# Substitutions in a minibinder against a type II/IV secretion system protein

The surface this binder covers is mostly helical, with a neighbouring loop, and mixes aromatic and aliphatic side chains with charged ones. It belongs to a type II/IV secretion system protein from *Sulfobacillus thermosulfidooxidans*. The binder has 68 residues and two helices.

Target sequence: MTTTVSLSMWDLVDQQILSAETAYRLVTHVRQHHRLLVTGSSGTGKTTLLRALLHESLMPDQSVVIVQPLNEWPSLPGARDLRITGPLTMSTLDLVQTISPDYVIIDHEGDGSEILHAVVHHPYPGLLMTWNTGIQRDPAILKAWDLVVRCSRDVHYRRTVEIIHDMAIDNL

Starting binder: MSEERKEKVKKLFLILLKLRSFVLQELRKAYVEAKGDKEAMKAIKKLKKEYKELQAEADEAMEELEKQ

Co-folded model of the target and the binder:
């Protein structure tokens, strides 16, 4: 039951999963409604990171839509949230665009490039998306994200989070 | 940047992260308590706007500090 532990950003920094500087930069981007892609294989803490980031960023008058394959996200205290549970389709992405929330969470399995290309079609501000596989190398895909982070494990199997692309710094 | 300066900058990021979290939690509480009170809600929304502006100034200052 990997969903029984709700780690805060403090817990992640205390456990040295990421530095305080990285945590500060991540929260800053999310509060500015930037677009964040979180990559890494299953079990590297992508969902935990998204929950911690949203908890530190969502203002009380803002809304969030959570797109998930199964109903696993807990209620977000003090927020107006909406859950869309099931397959991730273009009609789902169109519906989210019509709802026009302040944040869009796509915590869903990745199964190829079509979902990442959908970001170009649906330029939501405040998109936080997980991706289960490696780095996207298509420059057109990469330019759709303000921030790309990688969740991984080091040689000692400790979880780590690193920023691998930041649009404002990387001259894009 | 010396190792001593790097450690002080790390502590500053942690302090600011904690401060931002604290203010956000207090804003959430205030919104709940002000529900249905138009004047209280106006005051809290003004404080929220001022907080967001101050956060932007702090973010710029931290970026400047990192470049040193």
């Amino acid at each position: 039951m990997t969903t029984t532990v709700s780690l805060s950003m403090w817990d992640l920094v205390d456990q040295q999963i990421l530095s305080a500087e990285t945590a500060y930069r991540l929260v800053t981007h999310v509060r500015q409604h930037h677009r964040l892609l979180v990559t890494g294989s299953s079990g590297t803490g992508k969902t935990t990171l998204l929950r911690a980031l949203l908890h530190e960023s969502l203002m009380p008058d803002q809304s969030v839509v959570i797109v998930q394959p199964l109903n696993e996200w807990p209620s977000l205290p003090g927020a107006r949230d909406l859950r869309i549970t099931g397959p991730l389709t273009m009609s789902t992405l169109d519906l989210v665009q019509t709802i026009s929330p302040d944040y869009v969470i796509i915590d869903h399995e990745g199964d190829g490039s079509e979902i990442l290309h959908a970001v170009v079609h649906h330029p939501y501000p405040g998109l936080l998306m997980t991706w289960n596989t490696g780095i996207q190398r298509d420059p057109a895909i990469l330019k759709a994200w303000d921030l790309v982070v990688r969740c991984s494990r080091d040689v000692h199997y400790r979880r780590t989070v690193e920023i691998i692309h930041d649009m404002a710094i990387d001259n894009l | 940047m010396s190792e001593e300066r790097k450690e002080k900058v790390k502590k500053l990021f942690l302090i600011l992260l904690k401060l931002r979290s604290f203010v956000l939690q207090e804003l959430r509480k205030a919104y709940v308590e002000a529900k249905g009170d138009k004047e209280a809600m106006k005051a809290i929304k003004k404080l929220k706007k001022e907080y967001k502006e101050l956060q932007a100034e702090a973010d710029e200052a931290m970026e400047e500090l990192e470049k040193q």

All structures here are predicted, and every outcome comes from a computed assessment of the interface, not a measurement. Each trial modifies the parent, the best design so far. Residues are the binder's unless marked as the target's.

## F13Y/R28N

Phe13 lies against target Ala20, Glu21 and Tyr24, while Arg28 hydrogen-bonds to the backbone of target His55 and Leu58. What happens with tyrosine and asparagine in their places?

The variant underperforms badly in silico, and the model cannot place it reliably. Asparagine may be too short to reach that backbone, but the two substitutions are not separated.

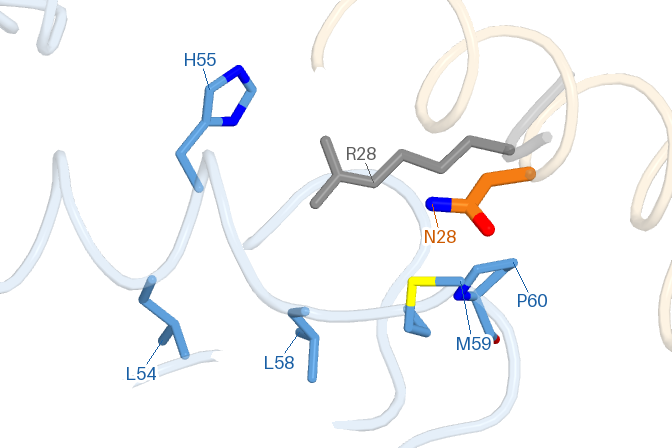
R28N, overlaid on the parent's pose near target His55, Leu58 and Pro60, with the old side chain gray, the new one orange and target residues blue. These views use one predicted model apiece and draw its polar contacts as dashes; a bond that most other predictions lack is treated as absent in the text.

## F13V/L24Q/E66K

Phe13 covers target Ala20, Glu21 and Tyr24, Leu24 meets target Glu56, Ser57 and Met59, and Glu66 sits near the like-charged target Glu21. How does replacing all three fare?

It underperforms in silico. Val13 loses target Glu21, Gln24 trades target Ser57 and Met59 for a backbone hydrogen bond to target Leu58, and Lys66 approaches the positive target Arg25. Reduced hydrophobic packing is a plausible cause.

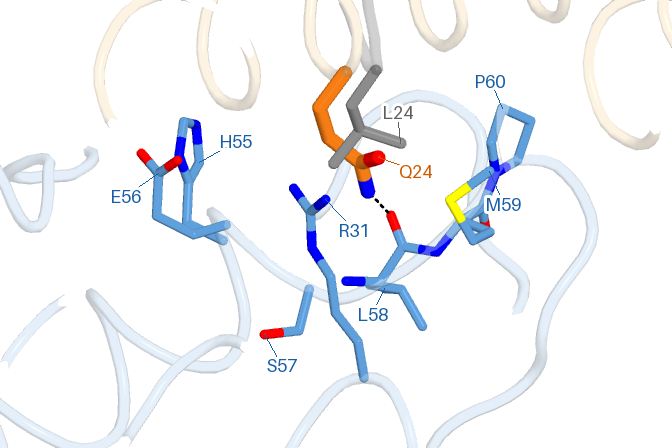
L24Q beside target Glu56, Ser57, Leu58 and Met59.

## V23A/E33A/Q68L

Val23, Glu33 and Gln68 make no lasting contact with the target. Does changing them matter?

The variant matches the parent in silico. The replacements also stay clear of the target, probably explaining the tie.

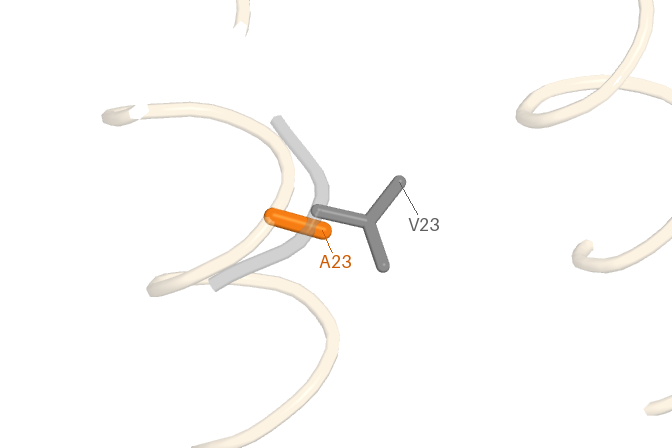
V23A, with no target residue near enough to draw.

## K10D/R20N

Lys10 grazes target Ala20. Arg20 hydrogen-bonds to target Tyr24, Thr28 and Arg31, though its charge lies near that arginine's. What do shorter side chains do?

They outperform the parent in silico, and both are carried forward. Asn20 only brushes target Tyr24 and Arg31, and Asp10 sits near the like-charged target Glu21. Relief from arginine–arginine repulsion may outweigh the lost hydrogen bonds.

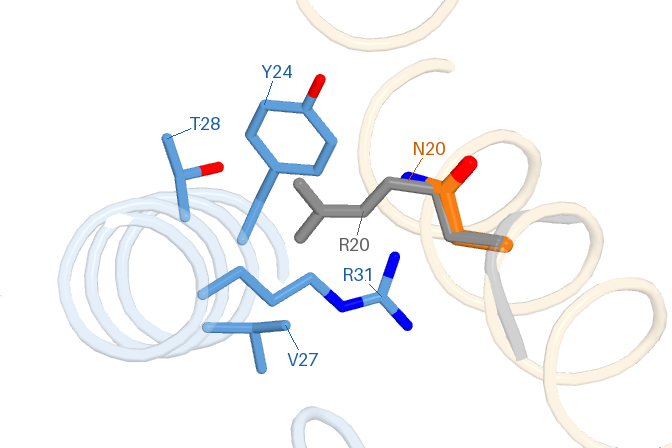
R20N near target Tyr24, Val27, Thr28 and Arg31.

## Y31H/K48M/E66K

Tyr31 rests on target Pro60 and Asp61, Lys48 forms a salt bridge with that aspartate, and Glu66 neighbours target Glu21. What follows from reworking both ends of the interface?

This design outperforms in silico and becomes the parent. His31 keeps target Pro60, Met48 spans target Met59, Pro60 and Asp61, and Lys66 forms a salt bridge with target Glu21. Better loop packing and the charge reversal could both help, although E66K also appeared in an underperforming variant.

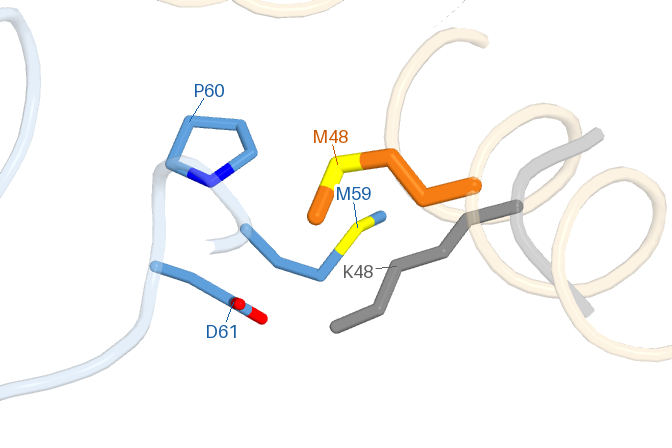
K48M against target Met59, Pro60 and Asp61.

## D59L/K66I

Asp59 hydrogen-bonds to target Tyr24, and Lys66 pairs with target Glu21. Can hydrophobic residues stand in?

The result is level in silico, so the parent stays. Leu59 meets target Thr28, His29 and Gln32, while Ile66 meets target Arg25 and Ile169. New packing may offset the lost polar interactions.

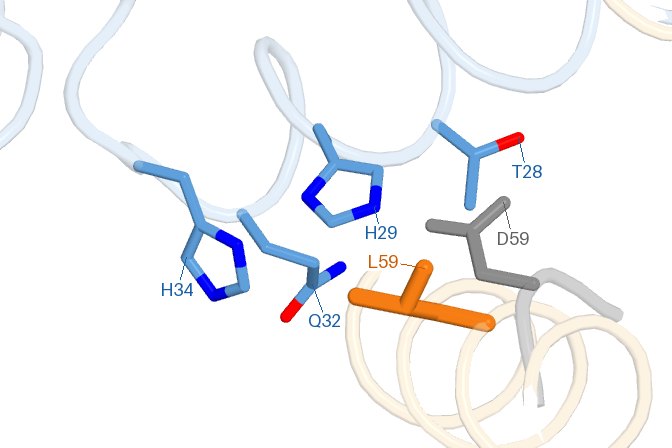
D59L near target Thr28, His29 and Gln32, with the parent overlaid on the new pose.

## L24F/Q55R/D59E

Leu24 nestles against target Glu56, Ser57 and Met59, Gln55 touches target Arg31, and Asp59 bonds to target Tyr24. How do larger residues fare?

They underperform by a wide margin in silico, with no dependable binding pose. Phe24 might crowd the loop, or Arg55 might repel target Arg31.

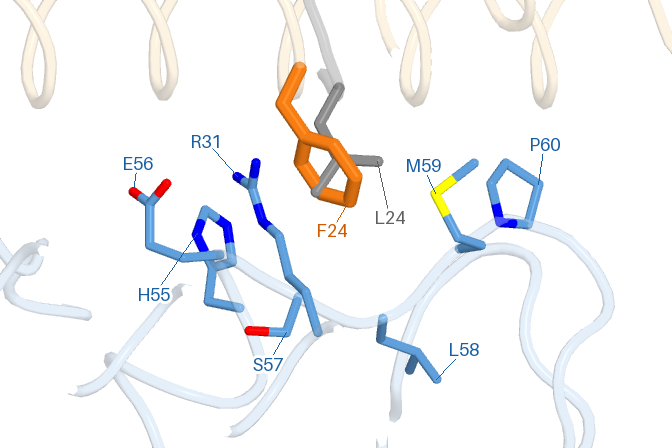
L24F near target Glu56, Ser57 and Met59.

## V23S/Q25A

Val23 has no lasting target contact, and Gln25 skims target His55. What comes of trimming them?

In silico, the variant severely underperforms. Ala25 contacts target His55 and Ser23 grazes target Arg31 and Glu56, but the binder shifts and Phe13 loses target Ala20 and Glu21. The local contacts do not explain the shift.

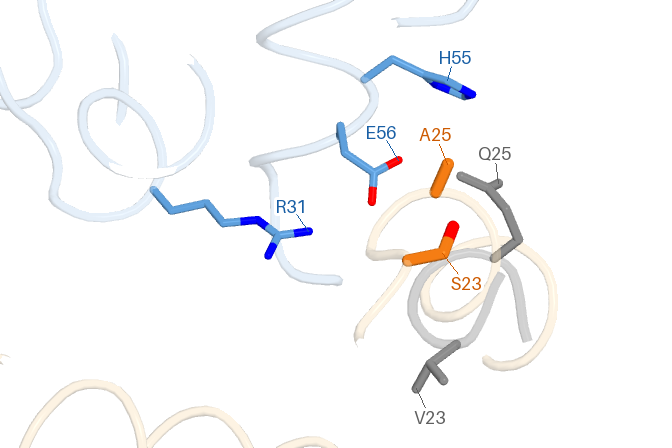
Q25A and V23S near target Arg31, His55 and Glu56.

## L16I/L17W/Y51L

Leu16 touches target Tyr24, Leu17 sits among target Met9, Trp10, Ala23 and Val27, and Tyr51 meets target Met59. What does reshaping these side chains do?

The design underperforms heavily in silico. Trp17 adds target Tyr24 and a hydrogen bond to target Glu56, and Leu51 keeps target Met59. However, Ile16 loses contact and Phe13 leaves target Ala20 and Glu21. The bulky indole may wedge its neighbours away.

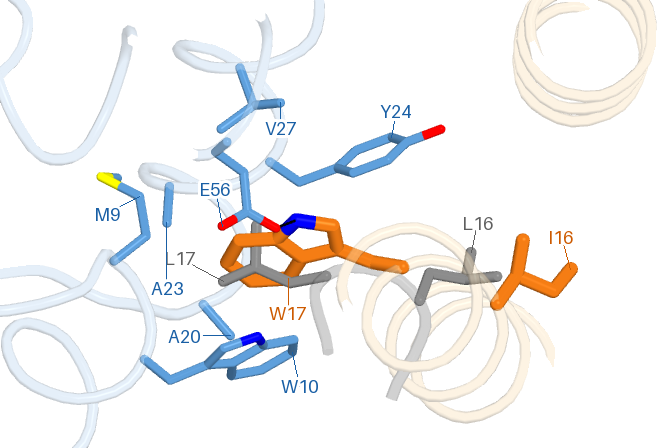
L17W and L16I near target Met9, Trp10, Tyr24, Val27 and Glu56.

## S21R/Y51M

Ser21 touches target Trp10 and hydrogen-bonds to target Glu56, while Tyr51 lies against target Met59. How do arginine and methionine compare?

Together they greatly underperform in silico. Arg21 forms a salt bridge with target Glu56 and Met51 retains target Met59, but positions 21 and 22 both lose target Trp10. The site may need a small residue, though losing Tyr51 could also matter.

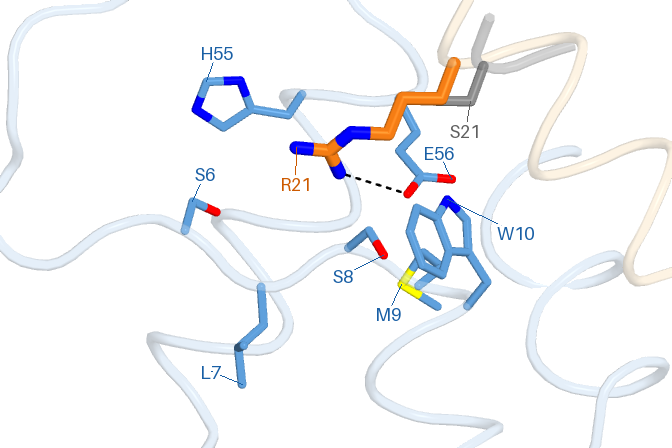
S21R near target Ser8, Trp10 and Glu56.

## L14S/K18R/R28G

Leu14 and Lys18 both contact target Trp10, and Arg28 bonds to the backbone of target His55 and Leu58. What is the effect of replacing them?

The variant underperforms sharply in silico. Arg18 keeps target Trp10, but Ser14 loses it, and Gly28 has no side chain to make the hydrogen bonds. Either loss could be responsible, and glycine also tends to weaken helices.

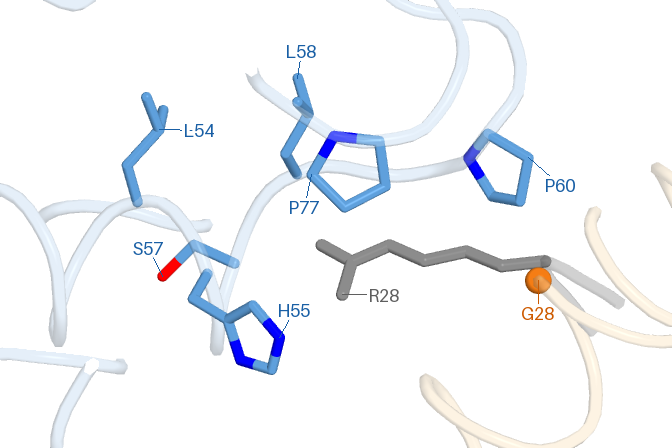
R28G near target His55, Leu58 and Pro60.

## N20Y/Q25L/R28Y

Asn20 touches target Arg31, Gln25 skims target His55, and Arg28 bonds to the backbone of target His55 and Leu58. What about a more hydrophobic set?

It drastically underperforms in silico, and no convincing pose emerges. Every variant lacking Arg28 has fared badly, which suggests its hydrogen bonds matter, though other substitutions were always present.

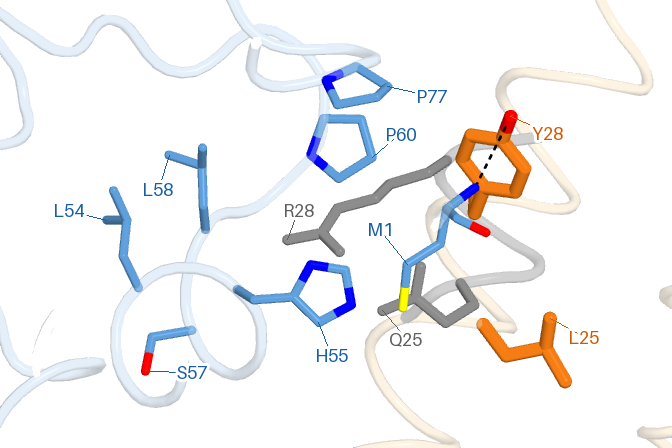
R28Y and Q25L near target His55, Leu58 and Pro60.

## L14Y/N20F/L27I

Leu14 contacts target Trp10, Asn20 meets target Arg31, and Leu27 hardly reaches target Met59 and Pro60. How do two aromatics and an isoleucine fare?

The combination outperforms in silico and is the new parent. Tyr14 spreads over target Trp10, Val13, Asp14 and Ala20, hydrogen-bonding to the aspartate. Ile27 settles against target Pro60, Phe20 makes only glancing contact, and Asp10 gains a backbone hydrogen bond to target Glu21. Tyr14 is a plausible contributor, since its ring suits the hydrophobic patch and its hydroxyl the polar edge.

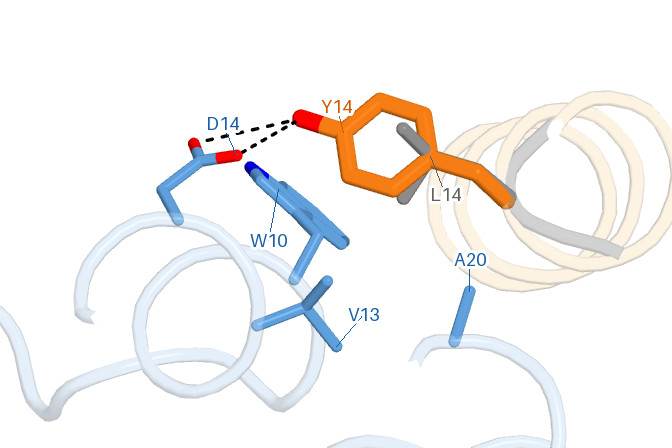
L14Y against target Trp10, Val13, Asp14 and Ala20.

## A43E/A56K

Ala43 and Ala56, on the second helix, lack lasting target contacts. Does charging them have an effect?

Performance in silico is essentially unchanged, and the parent stays. Neither new side chain engages the target, which likely explains this.

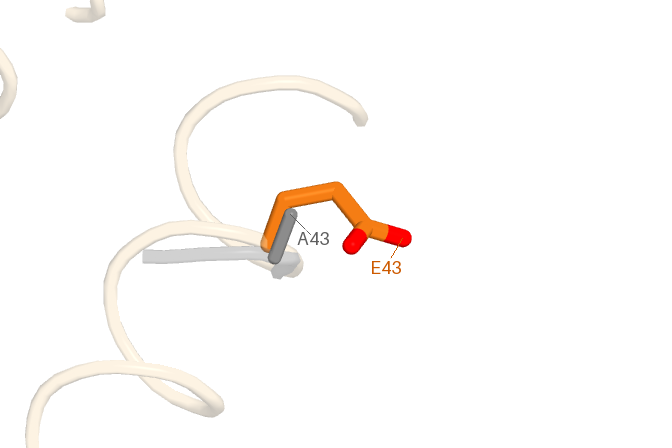
A43E, with no target residue within drawing distance.

## F13K/K52Q/A56D

Phe13 covers target Ala20, Glu21 and Tyr24, Lys52 touches target Met59, and Ala56 is off the interface. What does rearranging the charges achieve?

The variant underperforms in silico. Gln52 keeps target Met59 and Asp56 makes no steady contact. Lys13 forms a salt bridge with target Glu21, but it and Tyr14 both lose target Ala20. The ion pair probably cannot replace the ring's packing.

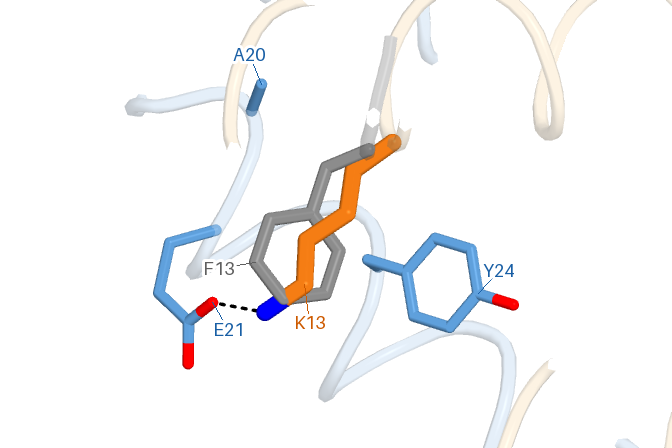
F13K near target Ala20, Glu21 and Tyr24.

## R5K/F13Y/I44V

Arg5 and Ile44 are off the interface, while Phe13 lies on target Ala20, Glu21 and Tyr24. How do conservative substitutions compare?

They tie with the parent in silico and are not kept. Tyr13 preserves the ring's contacts, although Leu17 rearranges. This points to R28N as the likelier problem in the first trial, albeit with a different parent.

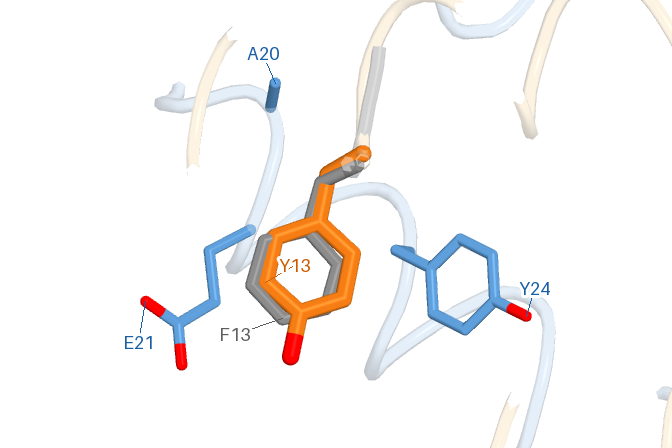
F13Y against target Ala20, Glu21 and Tyr24.

## The resulting design

The best design comes from the L14Y/N20F/L27I trial and differs from the start by K10D/L14Y/R20F/L27I/Y31H/K48M/E66K. It far outperforms the start in silico, with a confidently predicted interface.

Final binder: MSEERKEKVDKLFYILLKLFSFVLQEIRKAHVEAKGDKEAMKAIKKLMKEYKELQAEADEAMEELKKQ

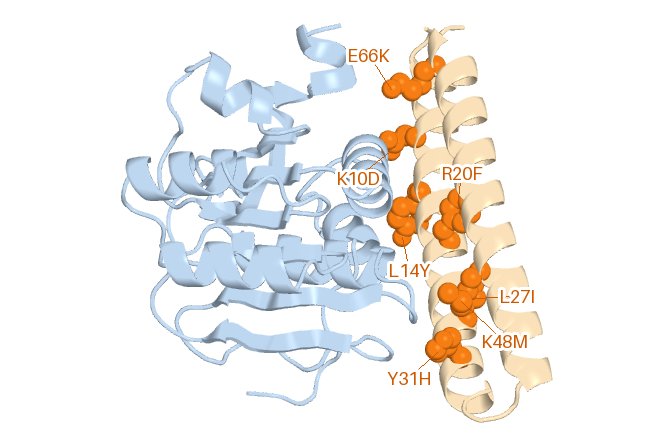
The final complex, with the target pale blue, the binder pale orange and side chains that differ from the start as orange spheres.

## What this target wants from a binder

Because substitutions came in groups, these preferences are inferences. On the target's helices, the predictions favor an aromatic ring at binder position 13 against target Tyr24, tyrosine at 14 beside target Trp10 and Asp14, leucines at 16 and 17, and a small hydrogen-bonding residue at 21 facing target Glu56.

At the target's loop, they favor leucine at 24, arginine at 28 to reach the backbone, and packing from Ile27, His31, Met48 and Tyr51 around target Met59 and Pro60. Positions 59 and 66 accept either polar or hydrophobic contacts.

The predictions argue against extra bulk at 17, 21 or 24, positive charge near target Arg31, and trading packing at 13 or 21 for a salt bridge. Most off-interface substitutions tried are neutral, but changing 23 and 25 together shows that even peripheral positions can upset the modelled pose.